User: The target is a DNA-binding transcriptional regulator of the MerR family.

Target sequence: MRIGDLAAKAGVSVRSLRYYEEQGLLAATRTASGQRTYDAEAVDRVRLVQQLYAAGLASRTIAQLMPCVDAGVATAESAALLVHERDRITAQIAELEAARDRLDEVIHISEHPTPEHCPALRTDIARQHDTERRHDTARHDDIARSAA

Starting binder: SRRRERAKAKARAALERFERTGNAGALMFAYEQAADEVDDEEDWDELMRLADQFMDERDEESLEKLKRKAREFLRR

Predicted structure:
Amino acid sequence: MRIGDLAAKAGVSVRSLRYYEEQGLLAATRTASGQRTYDAEAVDRVRLVQQLYAAGLASRTIAQLMPCVDAGVATAESAALLVHERDRITAQIAELEAARDRLDEVIHISEHPTPEHCPALRTDIARQHDTERRHDTARHDDIARSAA
Amino acid sequence: SRRRERAKAKARAALERFERTGNAGALMFAYEQAADEVDDEEDWDELMRLADQFMDERDEESLEKLKRKAREFLRR
């Protein structure tokens, strides 16, 4: 099939397919007239490349994985690349979960204040609701002094 | 033009999402859509390379290069 047919079937732009070729992720065969042509397996390859980009893999890493995909076998090197990227994502999830848990703690405090731990918090929350209409001006003085 | 303004709006939204999430792959896809609506292949190619470089290196220098080029793209 031609590059335009591949783009349509894979749901990508022709510009993306040219970039994938530059990065070594996609290969074309030339016709006698010099036009690019692709086989039916190219559609699945393009879709895989997009999935790997969406997972945050760089083109260089994807290129290292392609021989294993083509051969239908995983190597220790290709598995280590995928594990490294999975571990990076896992760390990002843990950071987001910690942020969510911290926010849940603040929500719980605001719904169940105790006199021992938050007598000022109860008063401060009430005062914050009253003063947020007028509080923005105090910040300008601090910024101006820092810039000077 | 309306096409250029639509492309800029998509690119701006993608940059803001990227800054929030750190996912440069989504940024590459959104800029691809924007580049198809404008006739500036050189800027698109540079953005793609810088996003790809950031995904590979994940350091502050590569991030700043990507952000700078994206902002230049939005100004044109």

Advisor: The structures and binding outcomes discussed here are all predictions, with no experimental measurements behind them.

User: What happens in the first trial, with G25E, D52K and D56K in the binder?

Advisor: G25 grazes the target's Y53, D52 hydrogen-bonds to its Y19 and S59, and D56 rests on its A58 and pairs with its R60. Predicted affinity falls sharply, so the starting design remains the template, the best design so far. No reliable pose emerges. Reversing the charges near the target's S59 and positive R60 is a plausible cause, though G25E may contribute.

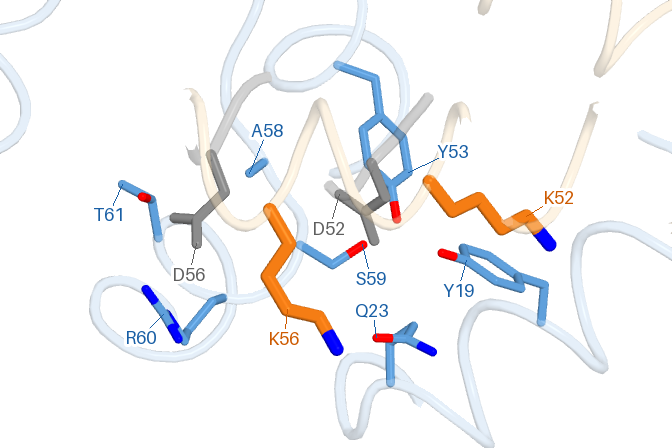
D52K and D56K, laid onto the earlier pose near target Y19, S59 and R60, with old side chains gray, new ones orange and target residues blue. Each close-up shows one of several predicted models, with close polar atoms joined by dashes; the text goes by what most predictions agree on, which may be fewer bonds.

User: What about F29M, E32Q and D56A?

Advisor: F29 only brushes target Q50, E32 hydrogen-bonds to target S16 and the S13 backbone, and D56 forms its salt bridge with target R60. The set comes out ahead in the prediction and becomes the template. M29 settles against target Q50 and A54, Q32 lies against target S16 and Y20 and hydrogen-bonds to the latter, and A56 touches R60. A closer fit along helix 2 may outweigh the lost salt bridge.

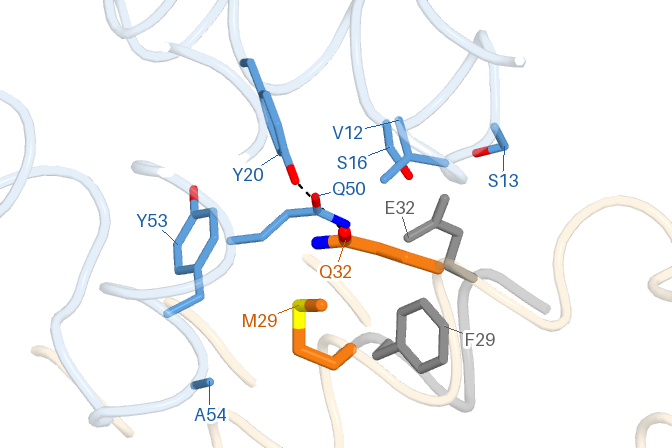
E32Q and F29M beside target S16, Y20, Q50 and A54.

User: How do N23T, G25L and E41Y fare?

Advisor: N23 and G25 lightly touch the target around A54, while E41 forms a salt bridge with its R15. Predicted affinity falls. L25 reaches A54, but T23 and Y41 have no lasting contact, and binder M29 loses target Q50 and A54. The leucine may displace M29, and the missing charge pair could add to the cost.

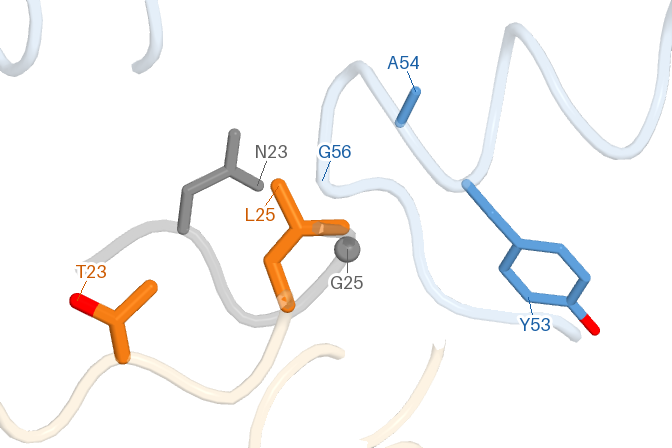
G25L and N23T near target Y53, A54 and G56.

User: And Q32Y, M48F and D52T?

Advisor: Q32 hydrogen-bonds to the target's Y20, M48 leans on its Y19, and D52 bonds to its Y19 and S59. This combination is computed to be strongly unfavorable. There is no dependable pose to read contacts from. The added rings may crowd the target's tyrosines, or threonine may be unable to replace the aspartate's bonds.

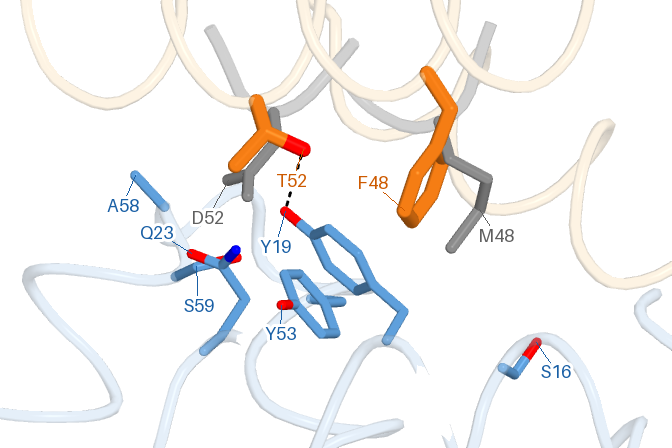
D52T and M48F with target S16, Y19 and S59.

User: What do D39E and Q53E do?

Advisor: Neither original residue has a steady contact with the target. Predicted affinity rises, and both mutations enter the template. The glutamates make no steady contact either, while binder M48 loses target Y19 and binder R49 loses a salt bridge to target E22. The contacts do not explain the gain.

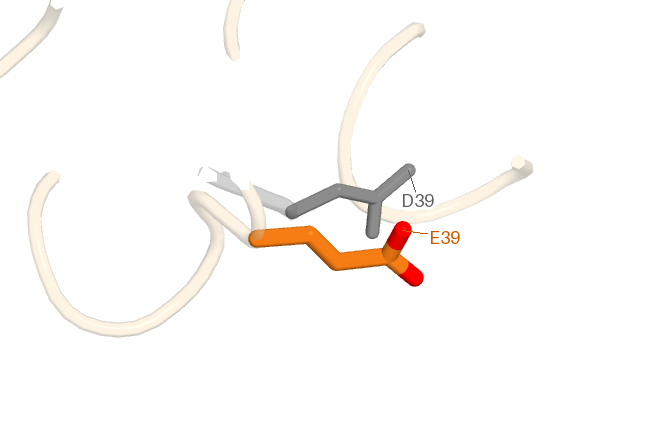
D39E, with no target residue close enough to draw.

User: What follows from A14G, T21V and D40S?

Advisor: Of these, only T21 meets the target, faintly, at L96. The variant comes out far behind in the prediction. None of the new residues holds a contact, and shifts elsewhere give no clear explanation. Glycine might destabilize helix 1, since it favors helices much less than alanine does.

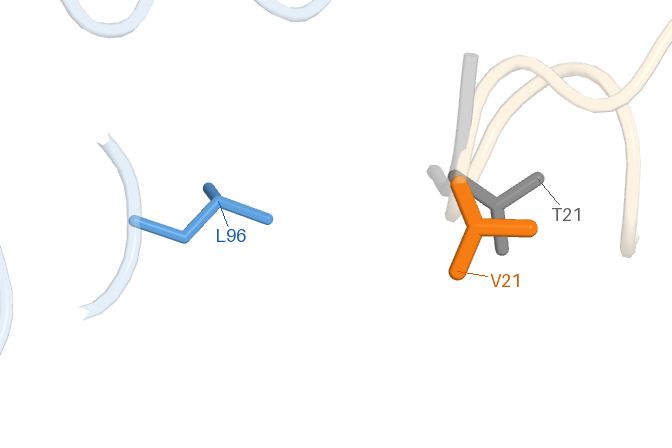
T21V near target L96.

User: Suppose the mutations are A26G, M29Y and Q32M?

Advisor: A26 skims the target's A54, M29 covers its Q50 and A54, and Q32 makes hydrogen bonds with its S13, S16 and Y20. The trial is computed to be unfavorable. G26 still skims A54, Y29 keeps only Q50, and M32 lies against target Y20 and Y53 without hydrogen bonds. Losing the glutamine's polar contacts is one likely cost.

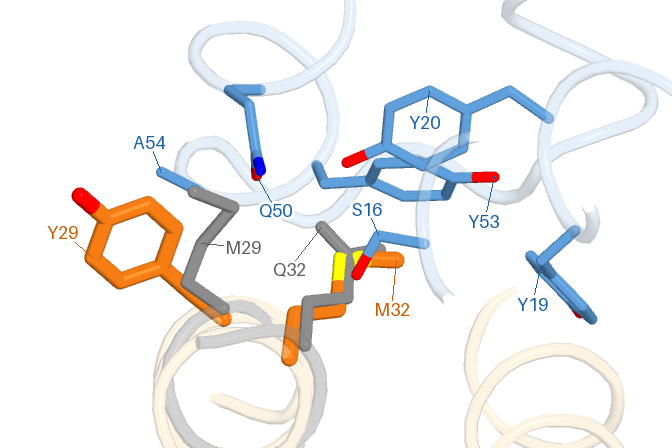
Q32M and M29Y among target Y20, Q50, Y53 and A54.

User: And A26G paired with D59T?

Advisor: A26 has that light touch on target A54, and D59 has no regular partner. The pair comes out behind in the prediction. Contacts at both positions are unchanged, but binder E57 loses its salt bridge to target R60. That loss, or a glycine loosening helix 2, could be responsible.

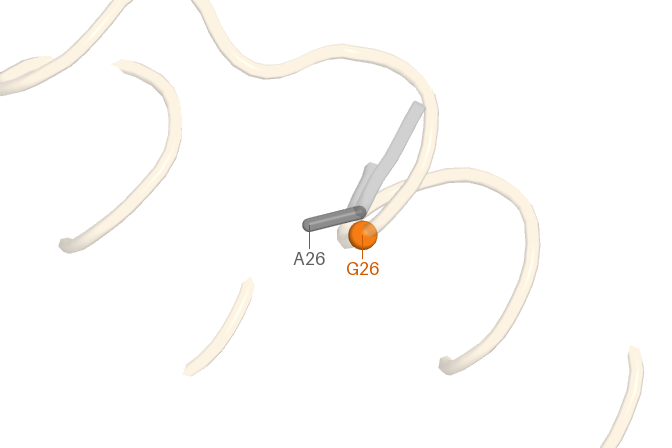
A26G, with no target residue near enough to show.

User: How about E37D, V38I and M55L?

Advisor: E37 has no stable contact, V38 grazes target R15, and M55 sits on target Y53, G56 and A58. Predicted affinity rises, making this the template. D37 stays unengaged, I38 gains a backbone hydrogen bond with R15, and L55 rests on target G56, L57 and A58. Binder W44 also settles against target R15, S16 and Y19. Better seating around R15 may help, though no single mutation can take the credit.

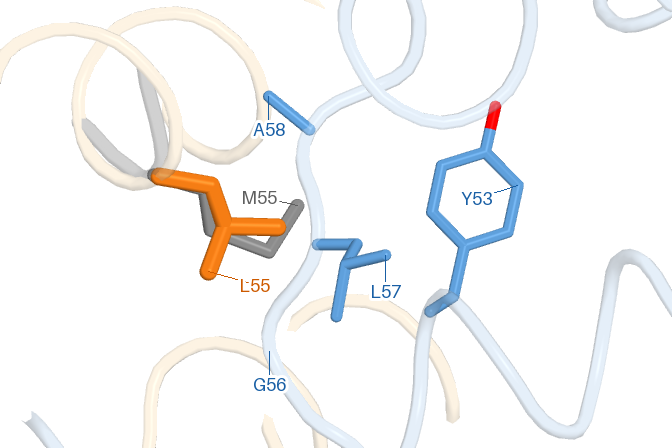
M55L against target Y53, G56, L57 and A58.

User: What is the result of M29Q, Q32V and A56E?

Advisor: M29 contacts the target's Q50 and A54, Q32 hydrogen-bonds to its Y20, and A56 touches its R60. Here predicted affinity falls steeply. Q29 retains only A54, and V32 meets target V12 instead of Y20. E56 forms a salt bridge with R60 as binder E57 loses its own, so that exchange probably does little to offset the losses along helix 2.

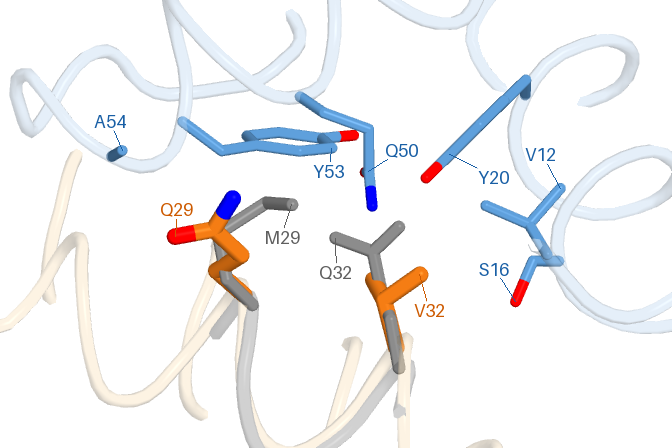
Q32V and M29Q with target V12, Y20, Q50 and A54.

User: What about G22T, M28I and D52N?

Advisor: G22 brushes target Q92, M28 rests on target Y53, and D52 hydrogen-bonds to target Y19 and S59. Together the mutations are computed to be highly unfavorable. T22 has no lasting contact, I28 still meets Y53, and N52 keeps the hydrogen bonds but no longer packs against S59. A neutral amide may accept those bonds more weakly than a carboxylate, although a branched isoleucine in helix 2 could also matter.

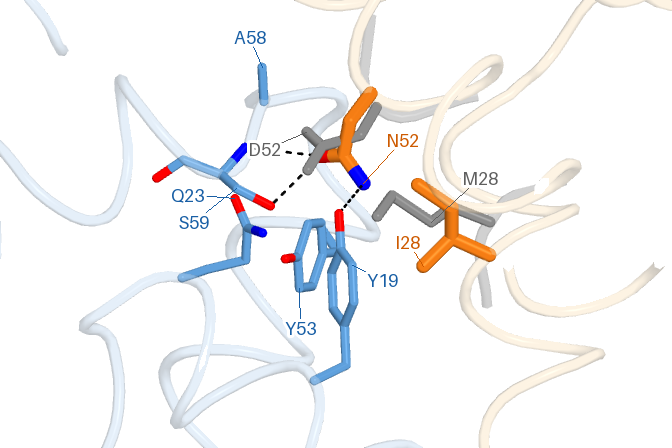
D52N and M28I near target Y19, Y53 and S59.

User: Where do Q32R and E41L lead?

Advisor: Q32 bonds to target Y20, and in this template E41 only just reaches target R15. They land far behind in the prediction. L41 remains marginal, while R32 leaves Y20 for target G11 and V12. Binder A35 loses its backbone hydrogen bond with R15, and binder W44 loses target Y19. Arginine seems too long for the glutamine's site.

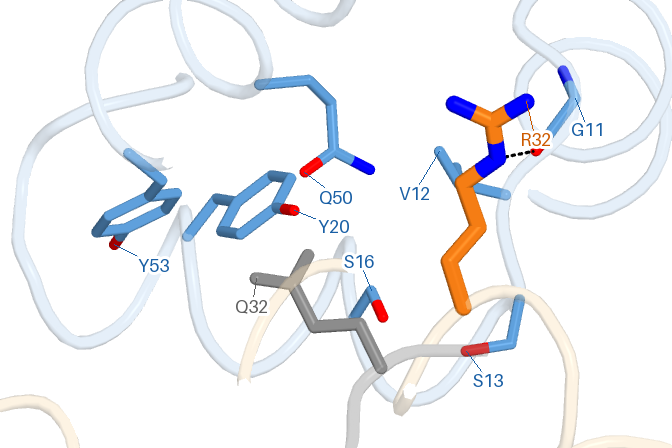
Q32R beside target G11, V12 and Y20.

User: And M29R, D52N and E57M?

Advisor: M29 lies on the target's Q50 and A54, D52 bonds to its Y19 and S59, and E57 pairs with its R60. There is a large fall in predicted affinity. R29 makes only glancing contact, M57 has no steady partner, and N52 again keeps the hydrogen bonds. This fits a need for negative charge near S59 and R60, but poorer packing at binder position 29 may share the blame.

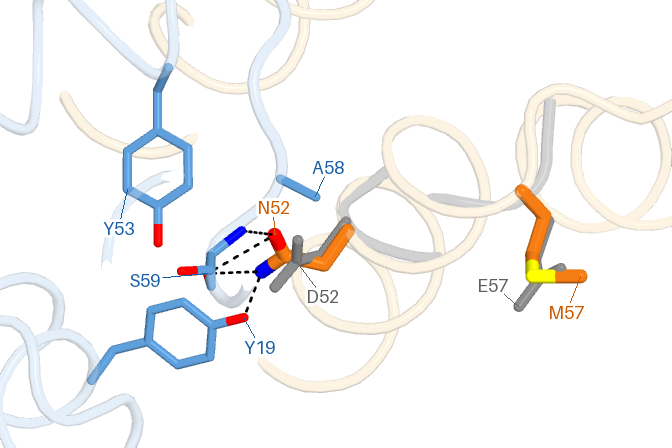
D52N and E57M, with the old binder laid onto the new pose, near target Y19, A58 and S59.

User: How does a trial of E39Y, R49K and A56R turn out?

Advisor: E39 and R49 lightly touch target R15 and Y19, respectively, and A56 rests against target R60. It is computed to be unfavorable. Y39 and K49 remain peripheral, while R56 puts a positive charge beside R60 and binder E57 loses its salt bridge there. Repulsion is a reasonable explanation.

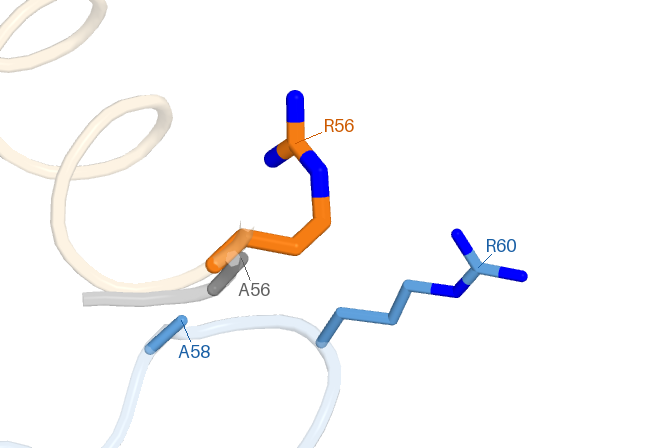
A56R next to target A58 and R60.

User: What do M29L and A56Q change?

Advisor: M29 sits against the target's Q50 and A54, and A56 against its R60. Predicted affinity holds about level, and the template is kept. L29 preserves the methionine's contacts and adds target Y53, Q56 touches target A58 and R60, and binder L55 loses target L57. Both replacements appear tolerated, at least together.

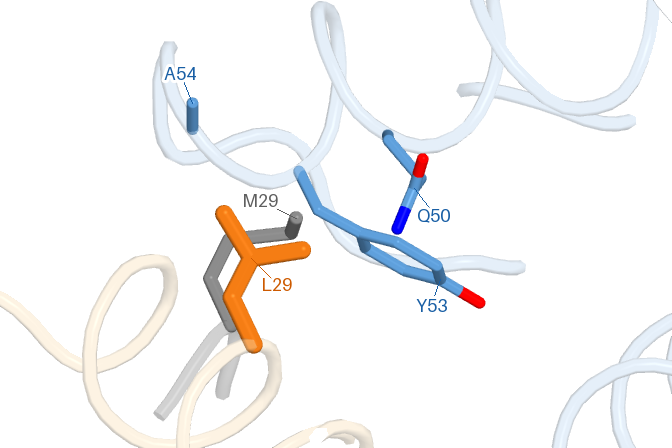
M29L with target Q50, Y53 and A54.

User: What happens with M29F, Q32M and W44Y?

Advisor: M29 meets the target's Q50 and A54, Q32 bonds to its Y20, and W44 spans its R15, S16 and Y19. The prediction puts this variant far behind. F29 loses A54, M32 touches target Y20 and Y53 without a hydrogen bond, and Y44 keeps R15 and bonds to S16 but gives up Y19. The new bond probably cannot make up for the lost packing and the lost bond to Y20.

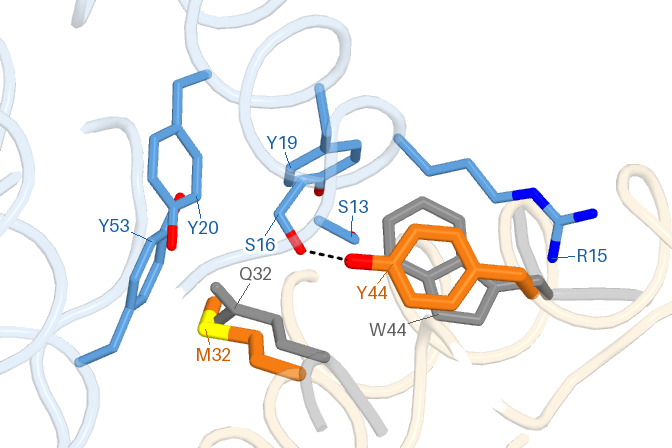
Q32M and W44Y among target R15, S16, Y19 and Y20.

User: And D40S, D45L, L50S and L55M?

Advisor: D40, D45 and L50 have no persistent contacts, while L55 lies along target G56, L57 and A58. The set is computed to be favorable and becomes the template. L45 packs against target Y19, S40 grazes target R15, S50 stays unengaged, and M55 keeps the leucine's partners. Binder E39 gains a backbone hydrogen bond with R15, and binder R49 regains its salt bridge to target E22. Added nonpolar cover for Y19 may contribute, though its effect is not isolated.

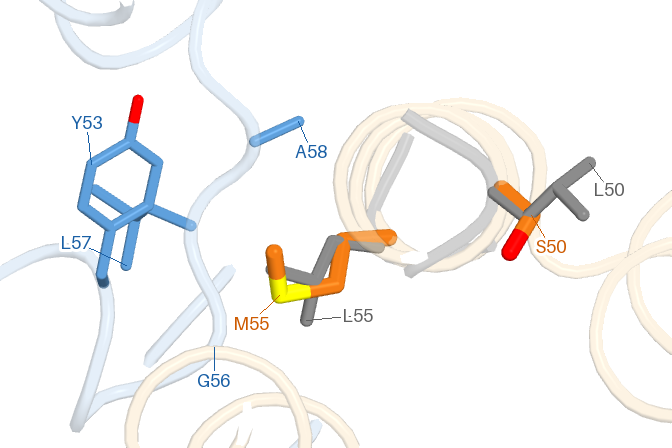
L55M and L50S, with target Y53, G56, L57 and A58.

User: Which design is best overall, and what does this target want from a binder?

Advisor: The best is that last template: SRRRERAKAKARAALERFERTGNAGALMMAYQQAADDIESEEDWLELMRSADEFMAERDEESLEKLKRKAREFLRR

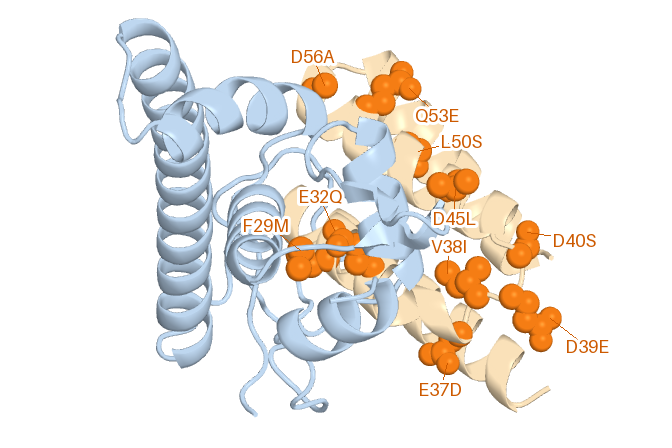
The whole final complex, with the target pale blue, the binder pale orange and side chains that differ from the start as orange spheres.

It comes out far ahead of the start in the prediction, with a confidently modelled interface. It carries F29M, E32Q, E37D, V38I, D39E, D40S, D45L, L50S, Q53E and D56A, with position 55 back at methionine. Because the mutations come in groups, preferences at individual positions are inferences.

The predictions favor glutamine at binder position 32, bonding to target Y20, and aspartate at 52, bonding to target Y19 and S59. Around these they favor nonpolar packing: M28 on target Y19 and Y53, methionine or perhaps leucine at 29 on target Q50 and A54, W44, L45 and M48 around target Y19, and methionine or leucine at 55 along target G56 to A58. At the edges, binder A35, I38 and E39 hold target R15 through backbone hydrogen bonds, R49 pairs with target E22, E57 pairs with target R60, and R58 bonds to the backbone of target G56.

The predictions disfavor sets that replace the binder's Q32, D52 or W44, even with similar side chains, as well as those that put a positive charge at position 56 or introduce glycine into its helices.